The target is the purine-binding chemotaxis protein CheW from Geoalkalibacter: MGQILIFGLAGELYGLEIRCVQEVVVASRLHPVPRAPAALLGAINFHGSVVPVLDLGAWLGFPGSARDPRVIVLADAQARLALAVDHIRRIVSPAADEIFSCADAEAAEYCIQAVFHWDGAVVNLLDVARLTASLESLAVG

The starting nanobody, numbered sequentially along its chain: EVQLVESGGGLVQAGESLRLSCAASGSIGTFDLMGWYRQPPGKQREGVAAIKNNGIAGYAESVKGRFAISKANAKNTVYLQMNSLRPEDTAVYYCKVWVNGDYYWGQGTQVTVSS

This is the structural model for those sequences.
Amino acid sequence: MGQILIFGLAGELYGLEIRCVQEVVVASRLHPVPRAPAALLGAINFHGSVVPVLDLGAWLGFPGSARDPRVIVLADAQARLALAVDHIRRIVSPAADEIFSCADAEAAEYCIQAVFHWDGAVVNLLDVARLTASLESLAVG
Amino acid sequence: EVQLVESGGGLVQAGESLRLSCAASGSIGTFDLMGWYRQPPGKQREGVAAIKNNGIAGYAESVKGRFAISKANAKNTVYLQMNSLRPEDTAVYYCKVWVNGDYYWGQGTQVTVSS
Repeated sequence: MGQILIFGLAGELYGLEIRCVQEVVVASRLHPVPRAPAALLGAINFHGSVVPVLDLGAWLGFPGSARDPRVIVLADAQARLALAVDHIRRIVSPAADEIFSCADAEAAEYCIQAVFHWDGAVVNLLDVARLTASLESLAVG
Repeated sequence: EVQLVESGGGLVQAGESLRLSCAASGSIGTFDLMGWYRQPPGKQREGVAAIKNNGIAGYAESVKGRFAISKANAKNTVYLQMNSLRPEDTAVYYCKVWVNGDYYWGQGTQVTVSS
């Protein structure tokens, strides 16, 4: 397991593998997306491409909270998507033997592929493949 | 102060099962994570399985599908069901709990799997 970007959602900590991150950018202006699900906040112009911005907390069913002015743009191999989160923290490198892979239905519901402990807190490693699959199935139509 | 007491270790043959228990003394309240670690002979301690307070469980890849972690909320107890045991599962198994930014270790219980 390589480097992990830590961010907050509704008092929980999540992590995202850096290989899944293209860039963290300030999202000063979002363009409206007609008829989008409520969790899609809008879109940004990212290097000439239209990239939708997902309110990740809302999508996972968390109550409203603070929002970081930056968004996490996912690598193209994952999806053309950016994630809005509560707080972007820092990058960490957990030991592979301290990461516990999750496979139960509840972990899948919250898009958790693994958990680990870092600096006095539990971090939920985001299952990017499951997240993008769930969005693709909803957006069809 | 939190004290953790492991039990259920022993000597078994490959392919058999064991169930480890970890009981927390005192009131631990809402824990963040409880888990099992193991230290094989001559190796560093490694994570085996962990469970969040909300019941979400995670596993090391080497035990996934063979081991199951669970908890009994009313008893402040975490269990590790170890199925299809292999000689490489031989280790001292330790319980660990994370609570309120701190952590506590158990004393360990020996599991030996013979071929």

All structures and changes in binding described here come from computation, not experiment.

Problem: What happens when the binder takes D32V/N54D, in CDR1 and CDR2 respectively?

Solution: The pair is predicted to stabilize the complex and becomes the current lead. Asp32 only grazes the target's Val122, whereas Val32 packs against Ala121 and Val122, plausibly a better match for this nonpolar patch. Position 54 stays at the fringe of CheW's Glu106. The binder's Lys64 gains a hydrogen bond to target Ser101, while its Lys52 loses a salt bridge to Glu12 and its backbone loses hydrogen bonds to Asp97 and Asp104. Neither mutation can be credited alone.

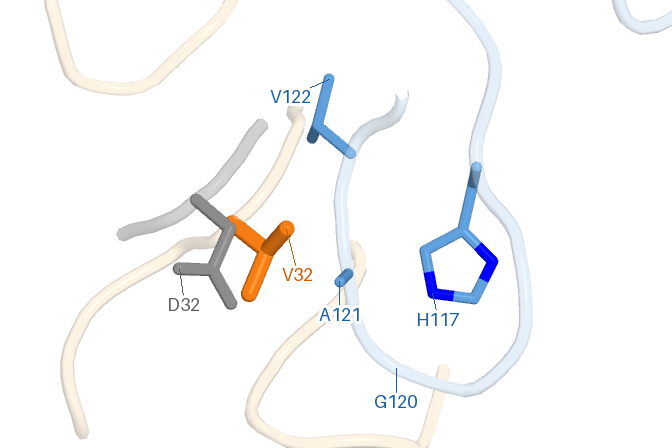
D32V, with the old side chain gray, the new one orange, and target residues His117, Gly120, Ala121 and Val122 blue. Throughout, dashed lines are the polar contacts of just the one model drawn; some don't hold up in repeat predictions, and the text doesn't count them.

Problem: How does the binder respond to W98L in CDR3?

Solution: This mutation is predicted to destabilize the complex. Trp98 both packs against and hydrogen-bonds to the target's His117. Leucine keeps the packing and reaches CheW's Gly120 and Ala121, but cannot make the hydrogen bond. Although the binder's Leu33 and Tyr103 also settle against His117, these contacts apparently do not replace the indole ring.

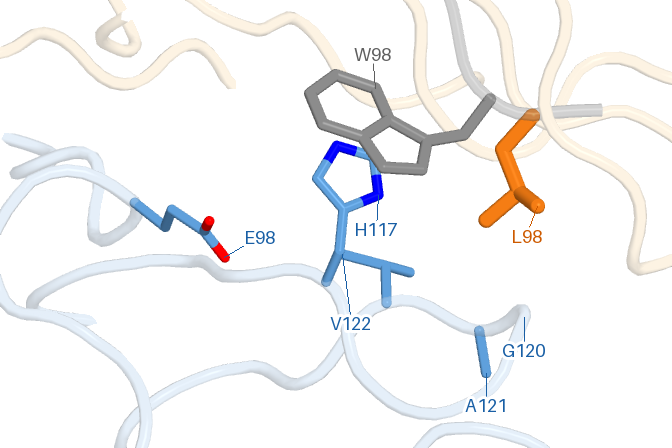
W98L beside target residues His117, Gly120 and Ala121.

Problem: What does G58Y do in the binder's CDR2?

Solution: It is predicted to destabilize the complex severely. Gly58 lies lightly against the target's Phe100, Ser101 and Cys102, and with tyrosine there, no reliable binding arrangement emerges. The chains may approach too closely here to admit a ring.

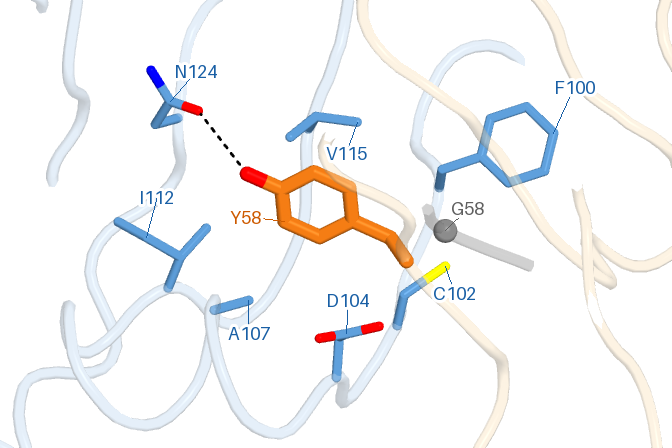
G58Y among target residues Phe100, Cys102, Ile112 and Val115.

Problem: What follows from A57W/W98Q, which alters both CDR2 and CDR3?

Solution: Strong destabilization is predicted. In the current lead, Ala57 skims target residues Ser101 through Asp104, and Trp98 holds the target's His117. The variant cannot be placed on CheW with confidence. Crowding at 57 and loss of the ring at 98 are both plausible causes.

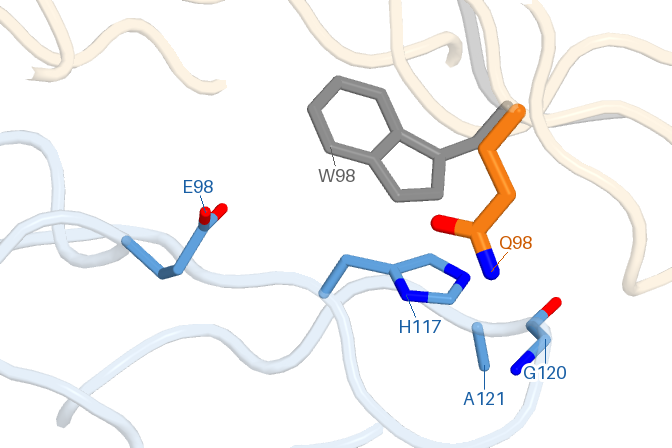
W98Q, overlaid on the earlier design's pose, near target residues Glu98, His117, Gly120 and Ala121.

Problem: What if D54L replaces a CDR2 charge with a hydrophobic side chain?

Solution: The variant is predicted to destabilize the complex greatly. Aspartate and leucine alike make only marginal contact with the target's Glu106. The binder regains its salt bridge to Glu12 and its backbone bond to Asp97, but its Lys64 loses the hydrogen bond to Ser101. These contacts do not explain so large an effect.

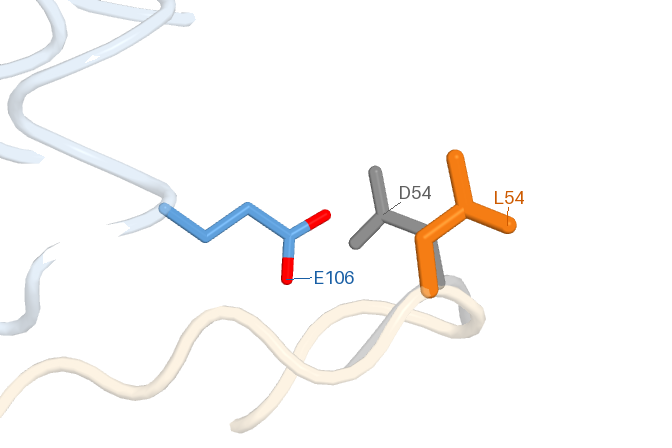
D54L next to the target's Glu106.

Problem: How does a long, flexible, charged side chain fare in CDR2, with G58R?

Solution: Arginine is predicted to be highly destabilizing. Glycine's light contact with target residues Phe100 through Cys102 gives way to an uncertain placement of the whole binder. Since tyrosine behaves similarly, size seems a likelier cause than charge.

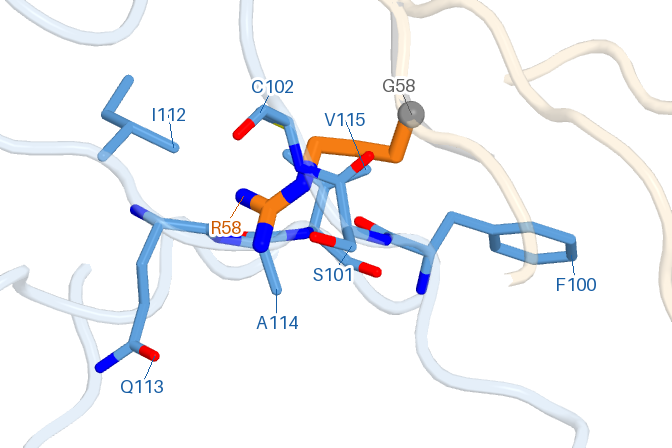
G58R, superimposed on the earlier design's pose, with target residues Phe100, Ser101, Cys102 and Val115.

Problem: What is the effect of I56V, which trims one carbon from a CDR2 side chain?

Solution: It is predicted to destabilize the complex sharply. Ile56 rests against the target's Glu106 and Ala107, but valine reaches only Glu106, and the binder's Lys52 also loses its packing against target Val115. Isoleucine's extra reach may help seat the whole loop.

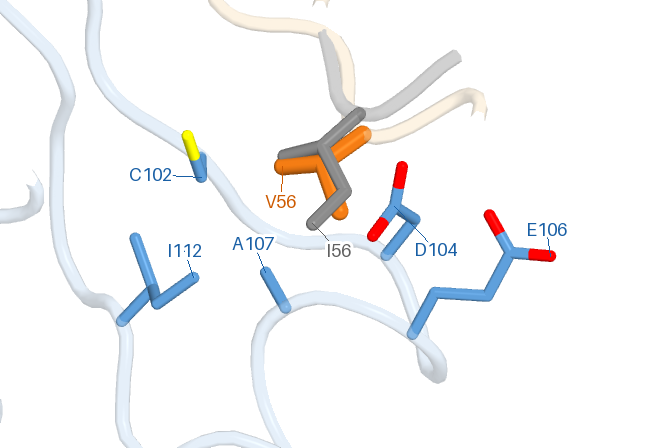
I56V near target residues Asp104, Glu106 and Ala107.

Problem: Suppose glycines in CDR2 and CDR3 acquire side chains. What does G55S/G101H do?

Solution: Together they are predicted to destabilize the complex strongly. Both glycines hardly meet CheW, whereas Ser55 hydrogen-bonds to its Glu106, and His101 bonds to its Asp119 backbone while packing against Asp119 and Gly120. However, the binder's Val32, Lys52 and Ile56 lose their packing against Ala121, Val115 and Ala107, respectively. The new polar contacts seem poor compensation for that nonpolar fit.

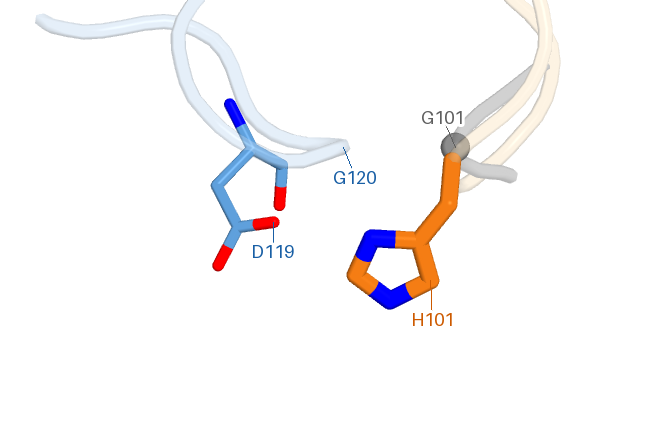
G101H with target residues Asp119 and Gly120.

Problem: What comes of removing a CDR2 side chain with Y59G?

Solution: The complex is predicted to be destabilized. Binder residue 59 makes a backbone-to-backbone hydrogen bond with the target's Ser101 as either tyrosine or glycine, but the bond from the binder's Lys64 to that serine disappears. A more flexible backbone may support this region less well.

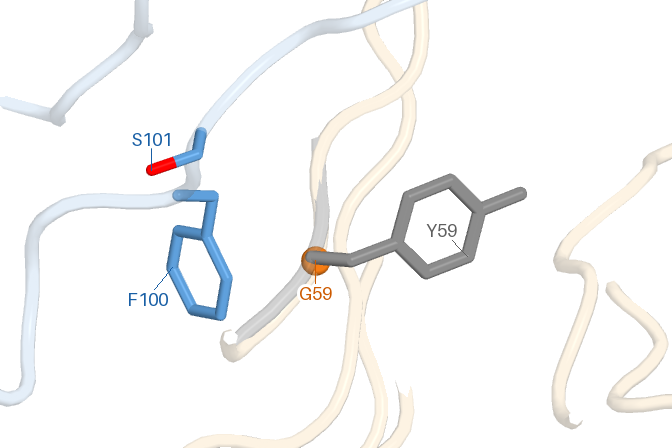
Y59G beside target residues Phe100 and Ser101.

Problem: How does the aliphatic mutation G58L in CDR2 compare with the current lead?

Solution: It is predicted to destabilize the complex heavily. Where glycine sits alongside the target's Phe100, Ser101 and Cys102, leucine leaves no trustworthy bound structure. Aromatic, charged and aliphatic replacements now agree, suggesting a simple lack of room.

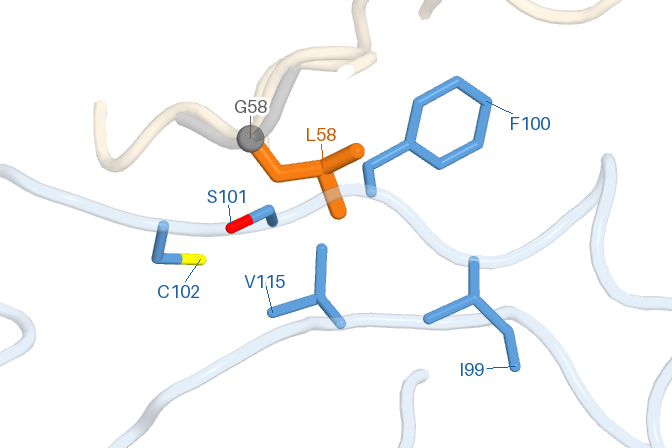
G58L, placed on the earlier design's pose, with target residues Phe100, Ser101, Cys102 and Val115.

Problem: What happens with adjacent rings in CDR2, as in I56H/A57Y?

Solution: The prediction is a large destabilization. The variant gives up Ile56, which packs against target Glu106 and Ala107, and enlarges Ala57, which brushes the target's Ser101 through Asp104. Its position on CheW is too uncertain to assign new contacts, and either mutation could be responsible.

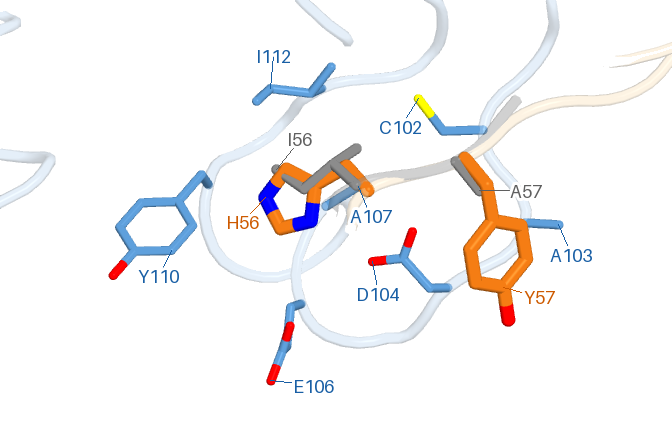
I56H/A57Y among target residues Cys102, Asp104, Glu106 and Ala107.

Problem: How do the polar mutations L33E/G58S, in CDR1 and CDR2, affect the complex?

Solution: They are predicted to destabilize it severely, and no dependable arrangement is found. Leu33 packs against the target's Val122, an unpromising partner for a carboxylate, and even serine may crowd binder position 58 beside target Phe100. The two effects cannot be separated.

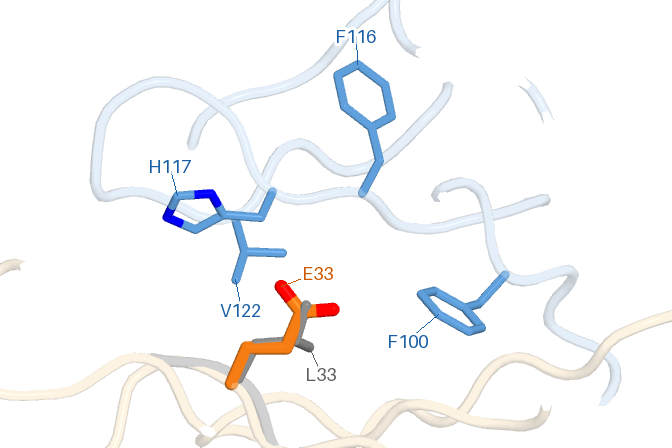
L33E, overlaid on the earlier design's pose, with target residues Phe100, Phe116, His117 and Val122.

Problem: What does G101E do by adding an acid to CDR3?

Solution: It is predicted to stabilize the complex, and joins D32V/N54D in the current lead. Glu101, like the glycine before it, only brushes the target's Gly120, and no other contact changes. The contacts leave this gain unexplained.

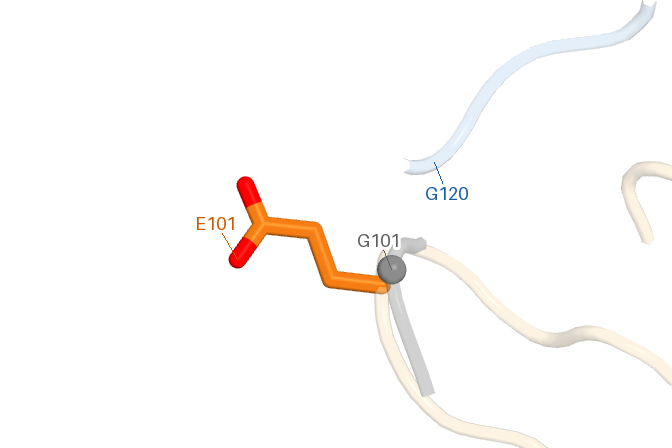
G101E near the target's Gly120.

Problem: And what of N100G, one residue earlier in CDR3?

Solution: This mutation is also predicted to stabilize the complex and is carried forward. Asn100 has only glancing contact with the target's His117 and Gly120, while Gly100 hydrogen-bonds to His117 through its backbone. Glycine probably allows the loop a shape suited to that bond. The gain comes even though the binder's Glu101 now lies near CheW's like-charged Asp119.

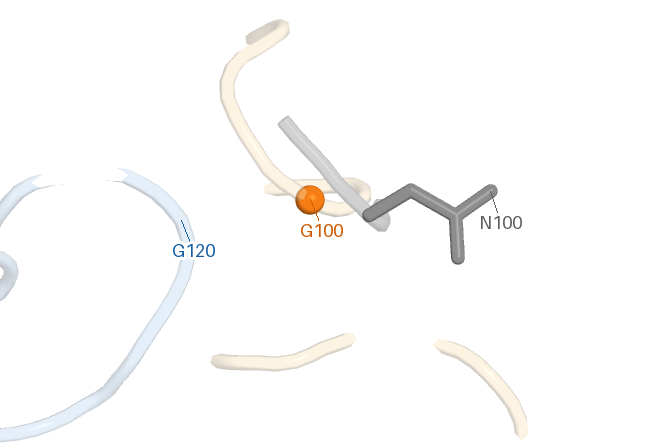
N100G beside the target's Gly120.

Problem: How does A50W, at the start of CDR2, fare?

Solution: Tryptophan is predicted to destabilize the complex greatly. Ala50 packs its methyl group against the target's Phe100, and the variant has no convincing bound position. An indole likely competes for the space that the phenylalanine occupies.

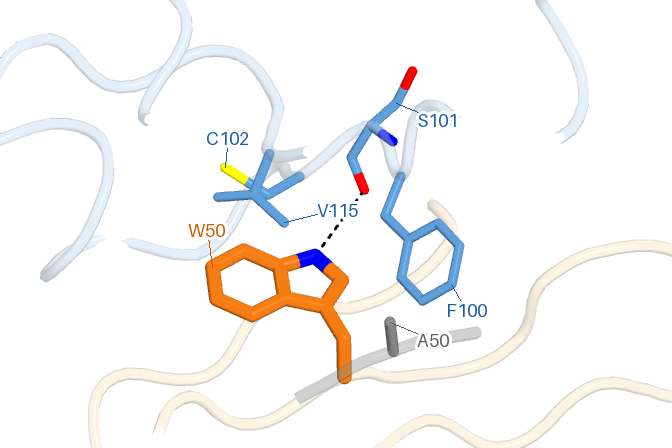
A50W with target residues Phe100, Ser101, Cys102 and Val115.

Problem: What if CDR2 gains one tyrosine and loses another, through A50Y/Y59T?

Solution: The pair is predicted to be strongly destabilizing. Tyr50 extends alanine's contact with target Phe100 to Cys102 and Val115, but the binder shifts. Its residue 59 trades the backbone bond to Ser101 for bonds to CheW's Ala103 and Asp104. Its framework Tyr37 lets go of target Glu98, and its Ile56 leaves Glu106. The new contacts apparently cost the binder a better overall fit.

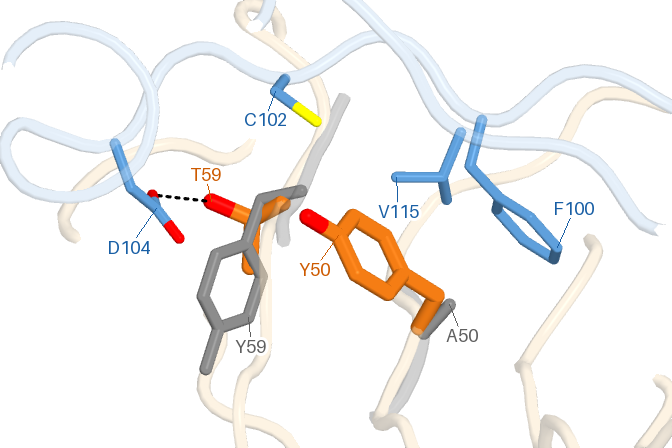
A50Y/Y59T, with the old binder laid onto the new pose, near target residues Phe100, Cys102, Asp104 and Val115.

Problem: What results from the CDR3 combination W98L/G100D?

Solution: It is predicted to destabilize the complex. In the current lead, Trp98 packs against the target's His117 and Gly100 hydrogen-bonds to it. Leu98 instead lies against CheW's Gly120 and Ala121, and Asp100 scarcely reaches Gly120. The binder's Tyr103 picks up contact with His117, seemingly too little to replace what is lost.

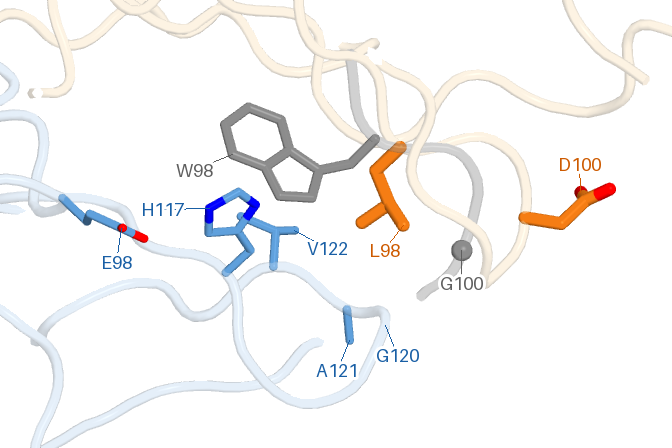
W98L/G100D with target residues His117, Gly120, Ala121 and Val122.

Problem: How does CDR1 respond to the aromatic mutation L33Y?

Solution: Destabilization is predicted, so the current lead stands. Tyr33 keeps leucine's packing against target His117 and Val122 and adds Val115 and Phe116. But the binder's Val32 loses Ala121, and its Gly100 loses the bond to His117. CheW's Glu12 regains a salt bridge with Lys52 while coming close to the binder's acidic Asp54. The larger ring may push its neighbours out of place.

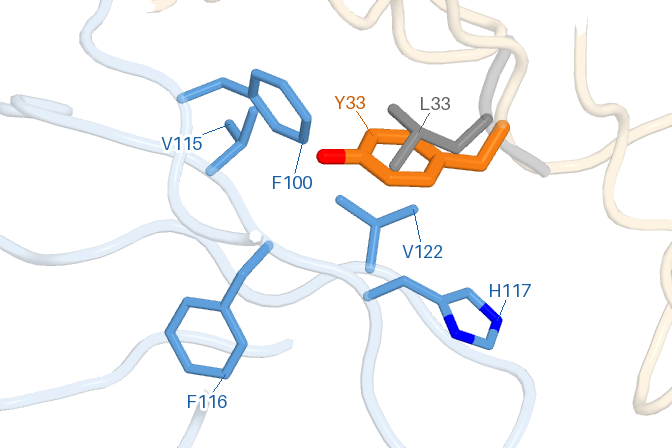
L33Y among target residues Val115, Phe116, His117 and Val122.

The best design overall carries D32V/N54D/N100G/G101E and is predicted to form a far more stable complex than the starting nanobody: EVQLVESGGGLVQAGESLRLSCAASGSIGTFVLMGWYRQPPGKQREGVAAIKNDGIAGYAESVKGRFAISKANAKNTVYLQMNSLRPEDTAVYYCKVWVGEDYYWGQGTQVTVSS

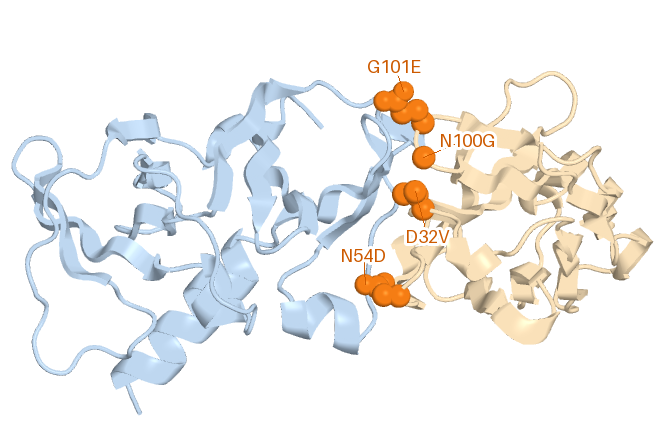
The whole final complex, with CheW pale blue, the binder pale orange, and the side chains that differ from the start as orange spheres.

What, then, does CheW want from a binder? Around its His117, Ala121 and Val122, the predictions favor modest aliphatic side chains at binder positions 32 and 33, tryptophan at 98, and glycine at 100, whose backbone bonds to His117. They also favor glutamate over glycine at binder position 101 and aspartate over leucine at 54, for reasons the contacts do not reveal.

Along the target's stretch from Glu98 to Ala107, the favored binder keeps Ala50, Ala57 and Gly58 small and retains the full length of Ile56. Its Tyr37 engages target Glu98 and Phe100, while its Tyr59 backbone, Glu61 and Lys64 hydrogen-bond to Ser101. Nearby, its Lys52 packs against CheW's Val115 and Val122 and bonds to Asn124.

The predictions argue against bulk at binder positions 50 and 58, and possibly 57, as well as a tyrosine at 33 and smaller side chains at 56, 59 or 98. They also warn against adding hydrogen bonds or aromatic contacts at the expense of the packing that already seats the binder.